# Reading a minibinder interface on a Pecentumvirus DUF1508 protein

A histidine on one of the target's helices was the landmark of this site, its ring offering both hydrogen bonding and a flat face to pack against. The target was the DUF1508 domain-containing protein from Pecentumvirus, and its partner was a 66-residue minibinder. All structures and binding outcomes here were computed rather than measured.

Target sequence: MTKTDIILKKGKVNLVHTGGTFEASGYTFEYAGFSLFVSKLNNRWSVSEVSTGRELGPYSVSTRKEAIDRVCRLIVNHKQTVQKAVDKAEKI

Starting binder sequence: MSLEERFRRAVRKFYELPFEEGAEAFMEVLDNTPPEEVKALSPEVRRLIKEVLAILSKYELVPDYN

This is the structural model for those sequences.
């Protein structure tokens, strides 16, 4: 799957933060077998992995496109080690 | 600048800058580096990278090179 095939769907997912989980509104998408969610919090965009509710990389940036681009680059270059991190992480 | 030196500098910045700035600076070098090149770095630099990633993994998902 290439980045040009990304389709954003409006949705809500539970994200993890200190002290528990919270429901966020944003956009789900699939990339390279990962289930991802891009959302805006405090005027910054970031991407989280859906099964864990955890942010993927420290990429809190000013535009949605840049957040997606950074996470997709991380996945392209580090897919197996990112998958390992997702597999190890606590699921929500 | 060699990849070894770039990572040494990125690790130094990680510990010297405020956390979010340091994390972003370090990850910029890592996410632009192919994994085979990371694995080819000296044992000392690979250890430094793993130490930074262990810290970051407490807060977000990052590549796992253990």
């Amino acid at each position: 799957m290439t980045k040009t095939d990304i389709i954003l769907k409006k949705g809500k997912v539970n994200l993890v933060h200190t002290g528990g989980t919270f429901e966020a509104s944003g956009y789900t998408f699939e990339y390279a077998g990962f289930s991802l969610f891009v959302s805006k919090l405090n005027n910054r965009w970031s991407v989280s992995e859906v099964s864990t509710g955890r942010e993927l990389g420290p990429y809190s940036v000013s535009t949605r496109k840049e957040a997606i681009d950074r996470v997709c680059r991380l996945i392209v270059n580090h897919k197996q080690t990112v998958q390992k991190a997702v597999d190890k992480a606590e699921k929500i | 600048m060699s990849l070894e030196e770039r990572f040494r500098r990125a690790v130094r910045k990680f510990y010297e800058l405020p956390f979010e700035e340091g994390a972003e600076a370090f990850m910029e070098v890592l996410d632009n580096t192919p994994p085979e090149e990371v694995k080819a770095l000296s044992p000392e630099v690979r250890r430094l990278i793993k130490e930074v990633l262990a810290i970051l993994s407490k807060y977000e998902l990052v590549p796992d090179y253990n």

The binder approached target His78 and its surroundings mainly through its second helix and its C-terminal loop. Each variant was made from the incumbent, the best design up to that point, and compared with it.

## Glu60Tyr

Binder Glu60, in the C-terminal loop, lay against target Glu55, Gly57 and Pro58. Glu60Tyr was predicted to favor complex formation by a large margin, and the variant became the incumbent.

Tyrosine kept those neighbors and added a backbone hydrogen bond to target Arg54. Contacts along the second helix also shifted, with binder Asn32 gaining a hydrogen bond to target Arg73. Plausibly, the edit relieved repulsion from Glu55 while laying a ring over the glycine and proline.

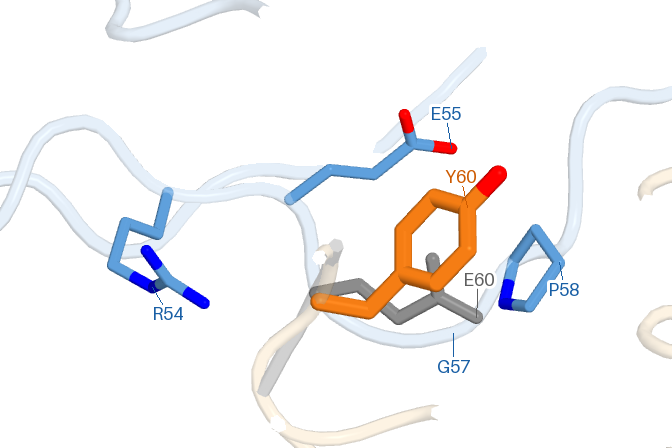
Glu60Tyr, with the old side chain in gray, the new in orange, and target Arg54, Glu55, Gly57 and Pro58 in blue. In every panel, a dashed line is a polar contact in that particular model; the description keeps to bonds found in a majority of the models.

## Asp64Leu

In the same loop, binder Asp64 formed salt bridges with target Lys84 and Lys88, touched Ala85, and bonded backbone to backbone with Thr81. Compared with the incumbent, the binder carrying Asp64Leu showed a loss of predicted affinity and was set aside.

Leucine preserved the backbone bond and packing but lost the salt bridges, and binder Asn66 lost its bond to Lys84. A hydrocarbon side chain probably made a poor partner for these lysines.

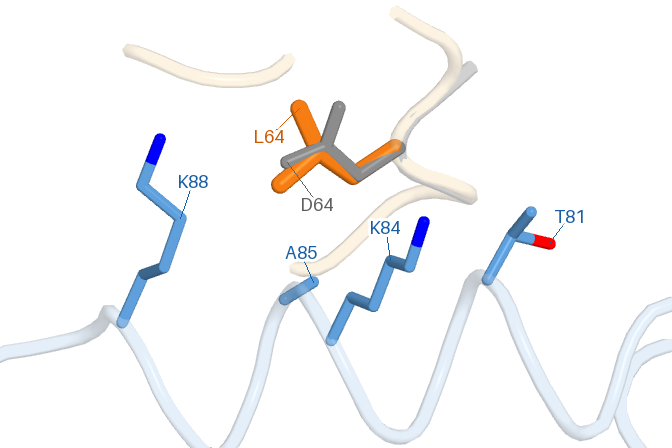
Asp64Leu beside target Thr81, Lys84, Ala85 and Lys88.

## Met27Tyr

Binder Met27 reached from the second helix to target Gly57. The model said Met27Tyr greatly weakened the interface, so methionine stayed.

The ring touched target Gly57, Pro58, Tyr59 and Leu74, but binder Asp31 lost its salt bridge to target Arg70, and binder Pro63 lost contact with Leu74. The rigid ring may have crowded its neighbors despite touching more of the target.

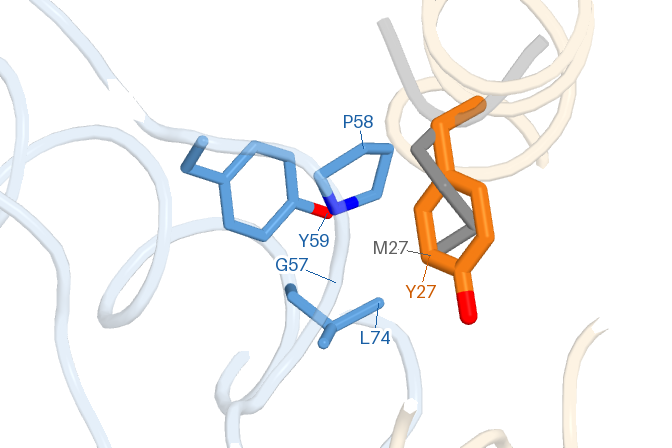
Met27Tyr among target Gly57, Pro58, Tyr59 and Leu74.

## Asp64Glu

This edit lengthened binder Asp64, the partner of target Lys84 and Lys88, while keeping its charge. The Asp64Glu variant was predicted to bind less strongly and was dropped.

Glutamate held the backbone bond to target Thr81 and the bridge to Lys88, but lost the Lys84 bridge and the Ala85 contact. As with leucine, binder Asn66 lost its bond to Lys84. Aspartate's short reach therefore seemed to matter along with its charge.

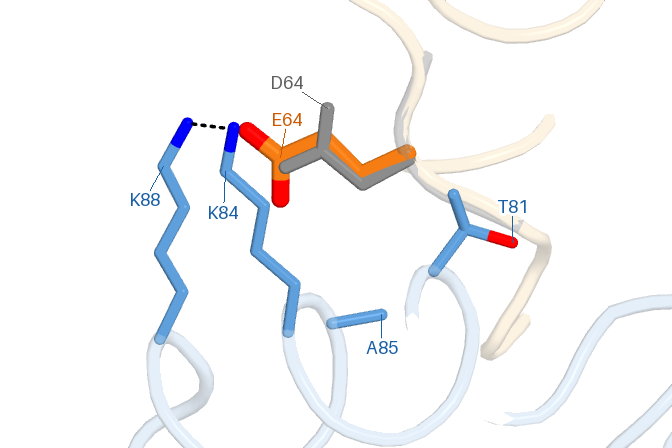
Asp64Glu beside target Thr81, Lys84, Ala85 and Lys88.

## Asn66Glu

The binder's terminal residue, Asn66, made a backbone hydrogen bond to target Lys84. In the prediction, Asn66Glu left complex formation essentially unaffected, and the incumbent stood.

Glutamate made the same bond and gained no salt bridge. A contact through the backbone presumably depended little on the side chain.

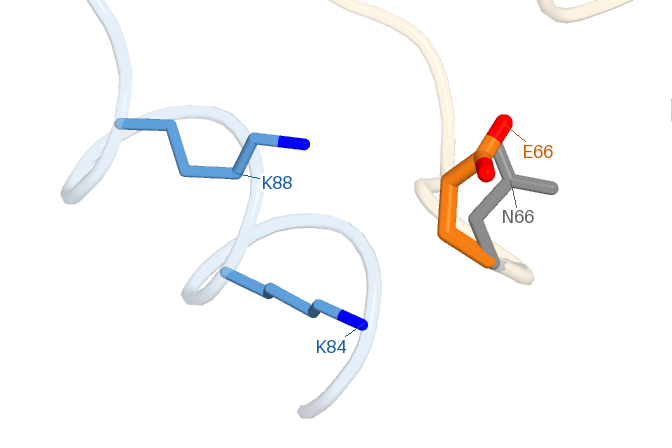
Asn66Glu with target Lys84 and Lys88.

## Thr33Leu

Binder Thr33, in the loop after the second helix, made a backbone hydrogen bond to target His78. Relative to the incumbent, the binder carrying Thr33Leu showed no clear change in computed affinity and was not kept.

Leucine rested against His78 instead, and binder Met27 reached target Leu74. The new packing may have offset the missing bond.

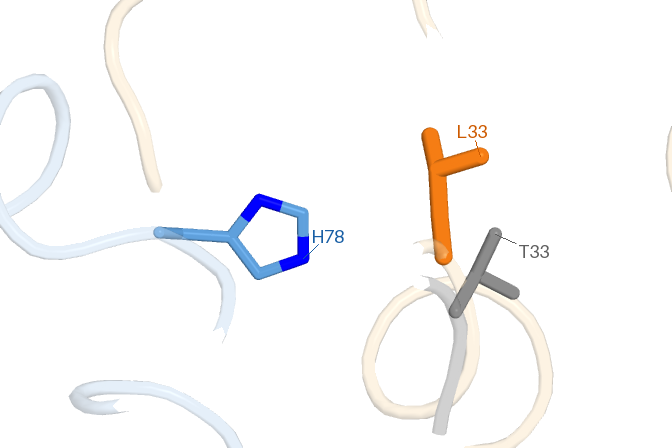
Thr33Leu next to target His78.

## Glu28Asp

Binder Glu28, on the second helix, only grazed target Arg70. According to the model, Glu28Asp left the interface about as strong as before, so glutamate remained.

Aspartate formed a salt bridge with Arg70, and another appeared between binder Glu20 and target Arg44. Such pairs may have gained little because charged groups must give up water to meet.

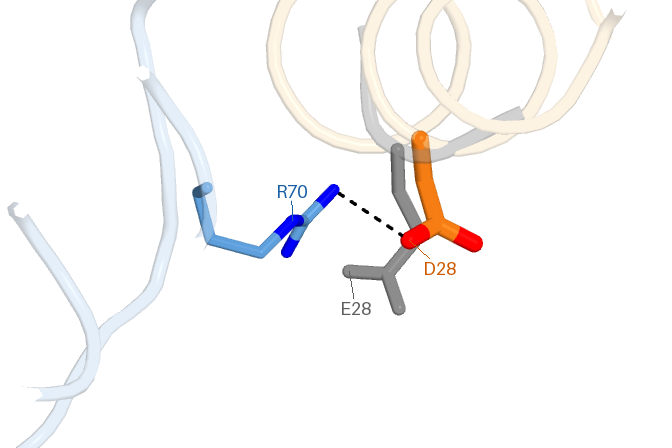
Glu28Asp next to target Arg70.

## Met27Glu

Here an acid replaced binder Met27, which rested on target Gly57. The Met27Glu variant was expected to bind far less strongly and was discarded.

The binder could not be placed reliably, so no new contacts could be read. A charge was probably costly near the glycine and its nonpolar neighbors. Together with the tyrosine result, this suggested a preference for a flexible, nonpolar side chain.

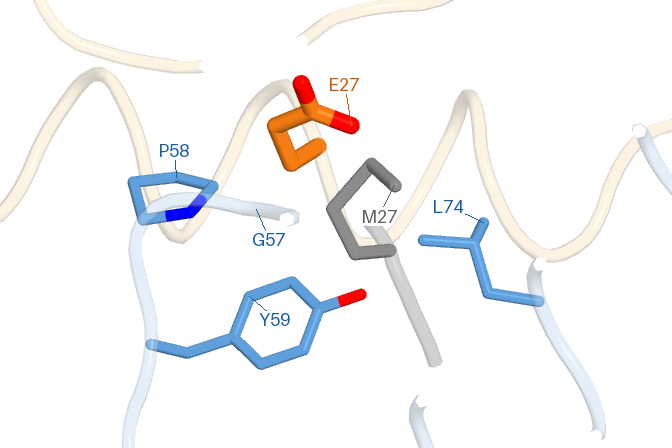
Met27Glu with target Gly57, Pro58, Tyr59 and Leu74.

## Tyr65Gln

Binder Tyr65, in the C-terminal loop, hydrogen-bonded to target His78 and leaned on both His78 and Thr81. Tyr65Gln was predicted to disfavor complex formation heavily, and tyrosine was retained.

No trustworthy arrangement of the complex emerged. Lost ring contacts or an effect of glutamine itself on the loop might have contributed, but the cause remained unresolved.

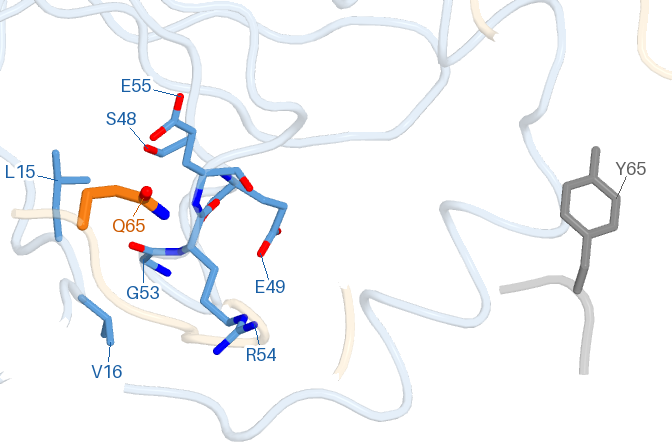
Tyr65Gln laid onto the incumbent's pose, with target Leu15, Val16, Ser48, Glu49, Gly53, Arg54 and Glu55.

## Pro63Leu

Binder Pro63, in the same loop, nestled against target Leu74, His78 and Val82. Compared with the incumbent, the binder carrying Pro63Leu showed a large loss of modelled affinity and was rejected.

Its position on the target was uncertain. Proline restricts the backbone and offers a compact nonpolar surface, so leucine may have both loosened the loop and fitted poorly.

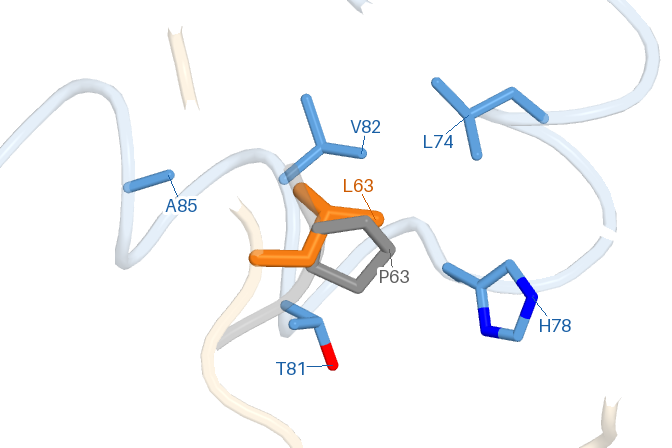
Pro63Leu among target Leu74, His78, Thr81, Val82 and Ala85.

## Asp31Ile

Binder Asp31, on the second helix, hydrogen-bonded to target Tyr59, paired with Arg70, touched Leu74 and made a backbone bond to Asn77. The model said Asp31Ile left interface strength roughly intact, and the incumbent stayed.

Isoleucine kept the backbone bond and lay against target Tyr59, Arg70, Arg73 and Leu74, while binder Met27 and Pro63 lost some packing. Nonpolar contact apparently could stand in for the polar interactions here.

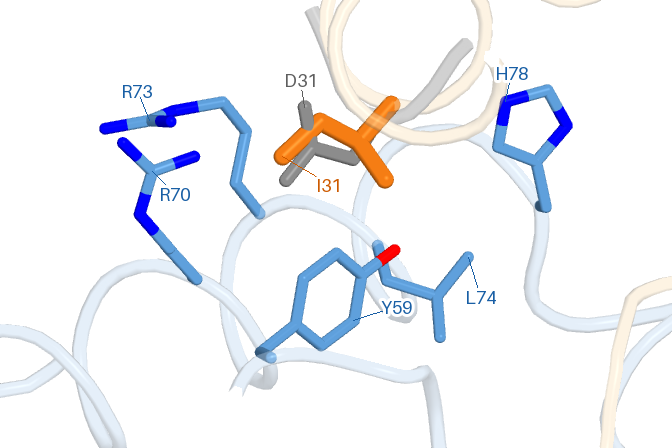
Asp31Ile among target Tyr59, Arg70, Arg73, Leu74 and His78.

## Pro34Gln

Binder Pro34, in the loop before the third helix, made only glancing contact with target Asn77. The Pro34Gln variant was predicted to bind about as strongly and was not carried forward.

Glutamine hydrogen-bonded to Asn77, and binder Met27 touched target Leu74. The new bond perhaps did little more than replace bonds to water.

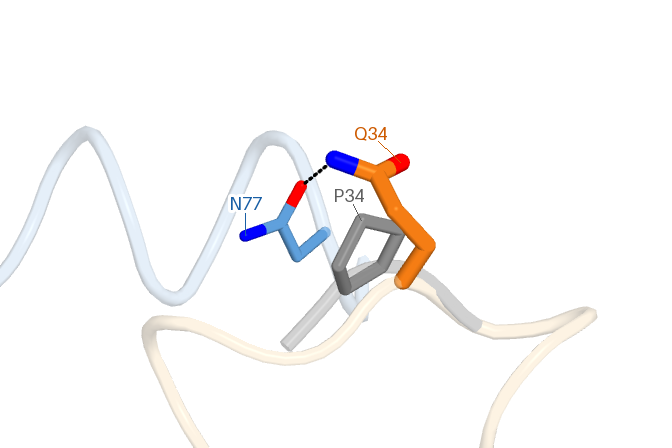
Pro34Gln next to target Asn77.

## Pro35Ala

Binder Pro35, at the start of the third helix, rested against target Asn77. Pro35Ala was computed to favor complex formation, and it joined Glu60Tyr in the new incumbent.

Alanine bonded backbone to backbone with Asn77. Unlike proline, it has an amide hydrogen to donate, which likely explained the gain, even as binder Asp31 lost its polar links to target Tyr59 and Arg70.

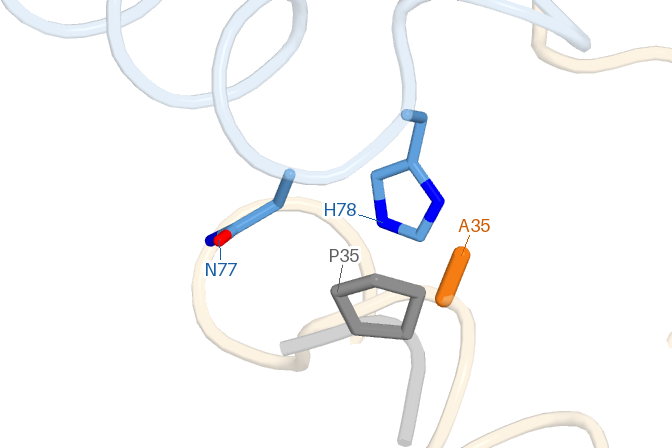
Pro35Ala beside target Asn77 and His78.

## Tyr59Phe

The binder's own Tyr59, on its fourth helix, scarcely reached target Arg54. Against the new incumbent, the binder carrying Tyr59Phe showed no real change in predicted affinity and was not adopted.

Phenylalanine was equally peripheral, although binder Asp31 regained its bridge to target Arg70. The hydroxyl group seemed dispensable.

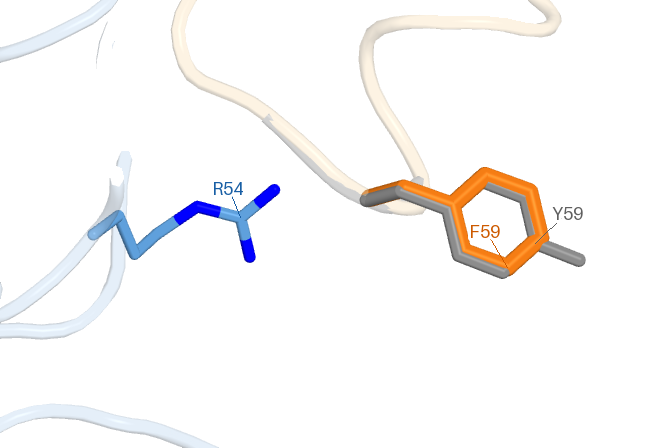
Binder edit Tyr59Phe near target Arg54.

## Asn32Tyr

Binder Asn32, at the end of the second helix, hydrogen-bonded to target Arg73. In the model, Asn32Tyr left the interface about as strong, so asparagine stayed.

Tyrosine lay against Arg73, and binder Asp31 recovered its polar links to target Tyr59 and Arg70. Arginine can partner either an amide or an aromatic ring, and the exchange appeared roughly even.

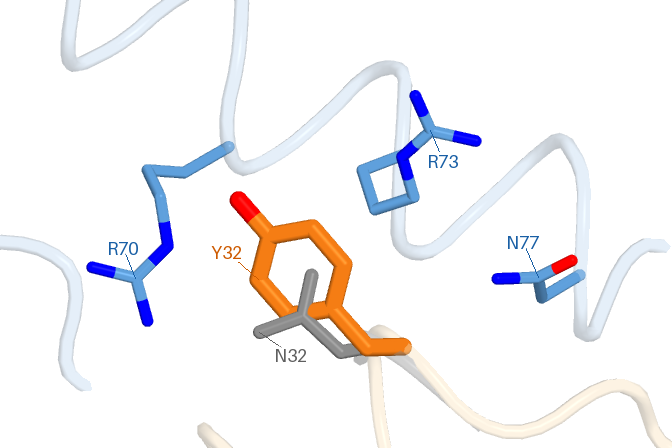
Asn32Tyr with target Arg70, Arg73 and Asn77.

## Tyr65Thr

Binder Tyr65 still hydrogen-bonded to target His78 and lay against it and Thr81. The Tyr65Thr variant was expected to bind about as strongly, and the incumbent held.

Threonine made no consistent target contact. Binder Asp64 lost its bridge to target Lys84, while binder Asp31 gained polar links to target Tyr59 and Arg73. The ring was thus apparently dispensable in this design. The contacts did not explain the contrast with glutamine, which had been tested without Pro35Ala.

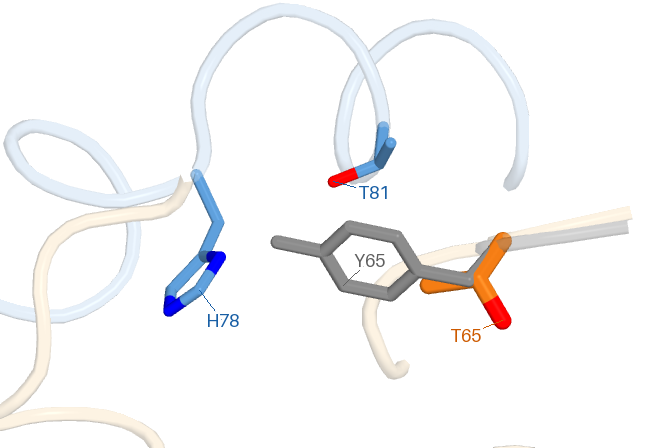
Tyr65Thr beside target His78 and Thr81.

## Asp31Asn

In this incumbent, binder Asp31 touched target Tyr59 and Leu74 and made a backbone bond to Asn77. Asp31Asn was predicted to leave complex formation largely unaffected and was not retained.

Asparagine added hydrogen bonds to target Tyr59 and the backbone of Arg70 and Leu74, while binder Asn32 lost its bond to target Arg73. As with isoleucine, the negative charge seemed unnecessary.

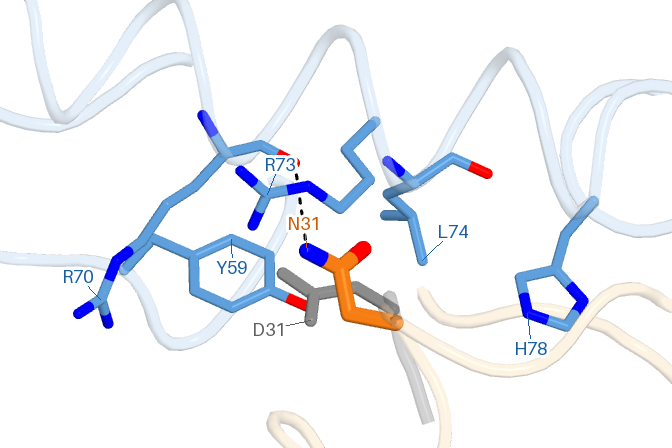
Asp31Asn among target Tyr59, Arg70, Arg73, Leu74 and His78.

## Lys58Gln

Binder Lys58, on the fourth helix, merely brushed target Arg54. Compared with the incumbent, the binder carrying Lys58Gln showed no appreciable change in computed affinity, so lysine remained.

Glutamine also stayed at the margin, and binder Asp31 regained its hydrogen bond to target Tyr59. Any repulsion between the lysine and arginine had probably been small.

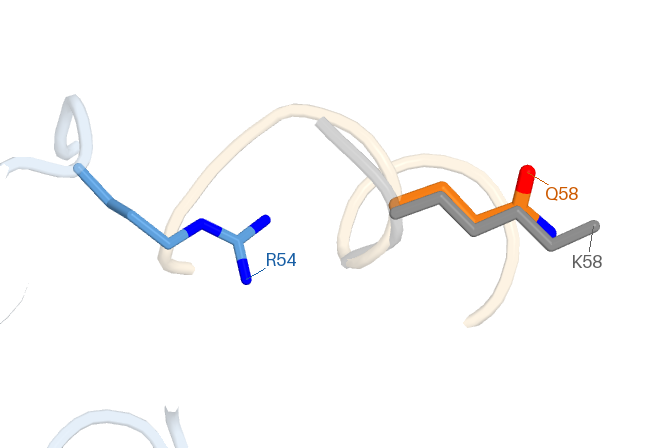
Lys58Gln near target Arg54.

## Leu61Glu

Binder Leu61, in the C-terminal loop, sat among target Glu49, Arg54, Leu56, Ala85 and Val86, its backbone bonded to that of Glu55. The model said Leu61Glu severely weakened the interface, and leucine was kept.

The prediction gave no dependable binding geometry. Placing a carboxylate in a largely nonpolar pocket, close to target Glu49, was the likely problem.

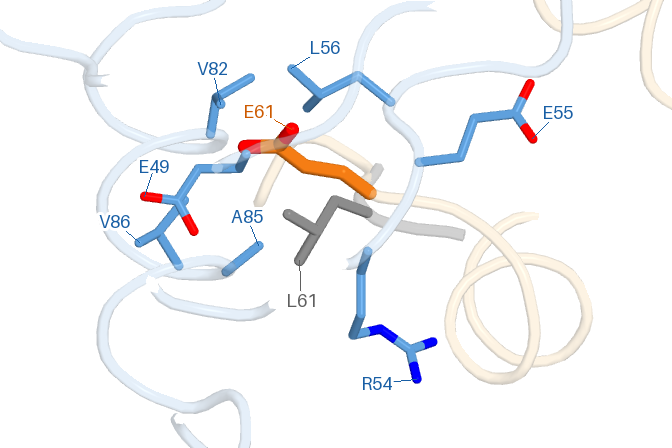
Leu61Glu laid onto the incumbent's pose, with target Glu49, Arg54, Glu55, Leu56, Val82, Ala85 and Val86.

## The resulting design

The best design overall was Glu60Tyr + Pro35Ala. It was predicted to bind far better than the start, with a confidently modelled interface.

Final binder sequence: MSLEERFRRAVRKFYELPFEEGAEAFMEVLDNTPAEEVKALSPEVRRLIKEVLAILSKYYLVPDYN

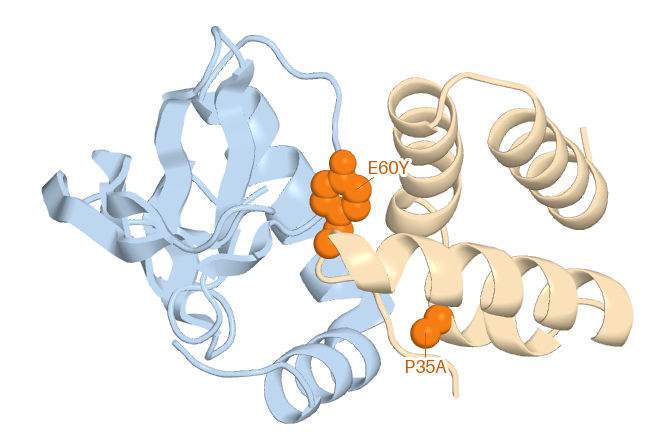
The whole final complex, with the target in pale blue, the binder in pale orange, and the side chains of Glu60Tyr + Pro35Ala as orange spheres.

## What this target wanted from a binder

The predictions favored a closely fitted C-terminal loop on the binder. Tyr60 supplied an uncharged ring over target Glu55, Gly57 and Pro58. Leu61 filled the pocket by target Leu56, Ala85 and Val86, and compact Pro63 sat against target Leu74 and His78. Asp64 offered a short acid to target Lys84 and Lys88. Outside that loop, the predictions favored flexible, nonpolar methionine at binder position 27, and alanine at 35, whose backbone could donate a hydrogen bond to target Asn77.

Binder positions 28, 31 to 34, 58, 59 and 66 tolerated the edits tried, and extra polar contacts there brought no clear predicted gain. Position 65 remained ambiguous, accepting threonine in one design but not glutamine in another. The choices to avoid, as modelled, were glutamate at 27, 60 or 61, a bulky ring at 27, proline at 35, leucine at 63, and either a nonpolar side chain or a longer acid at 64.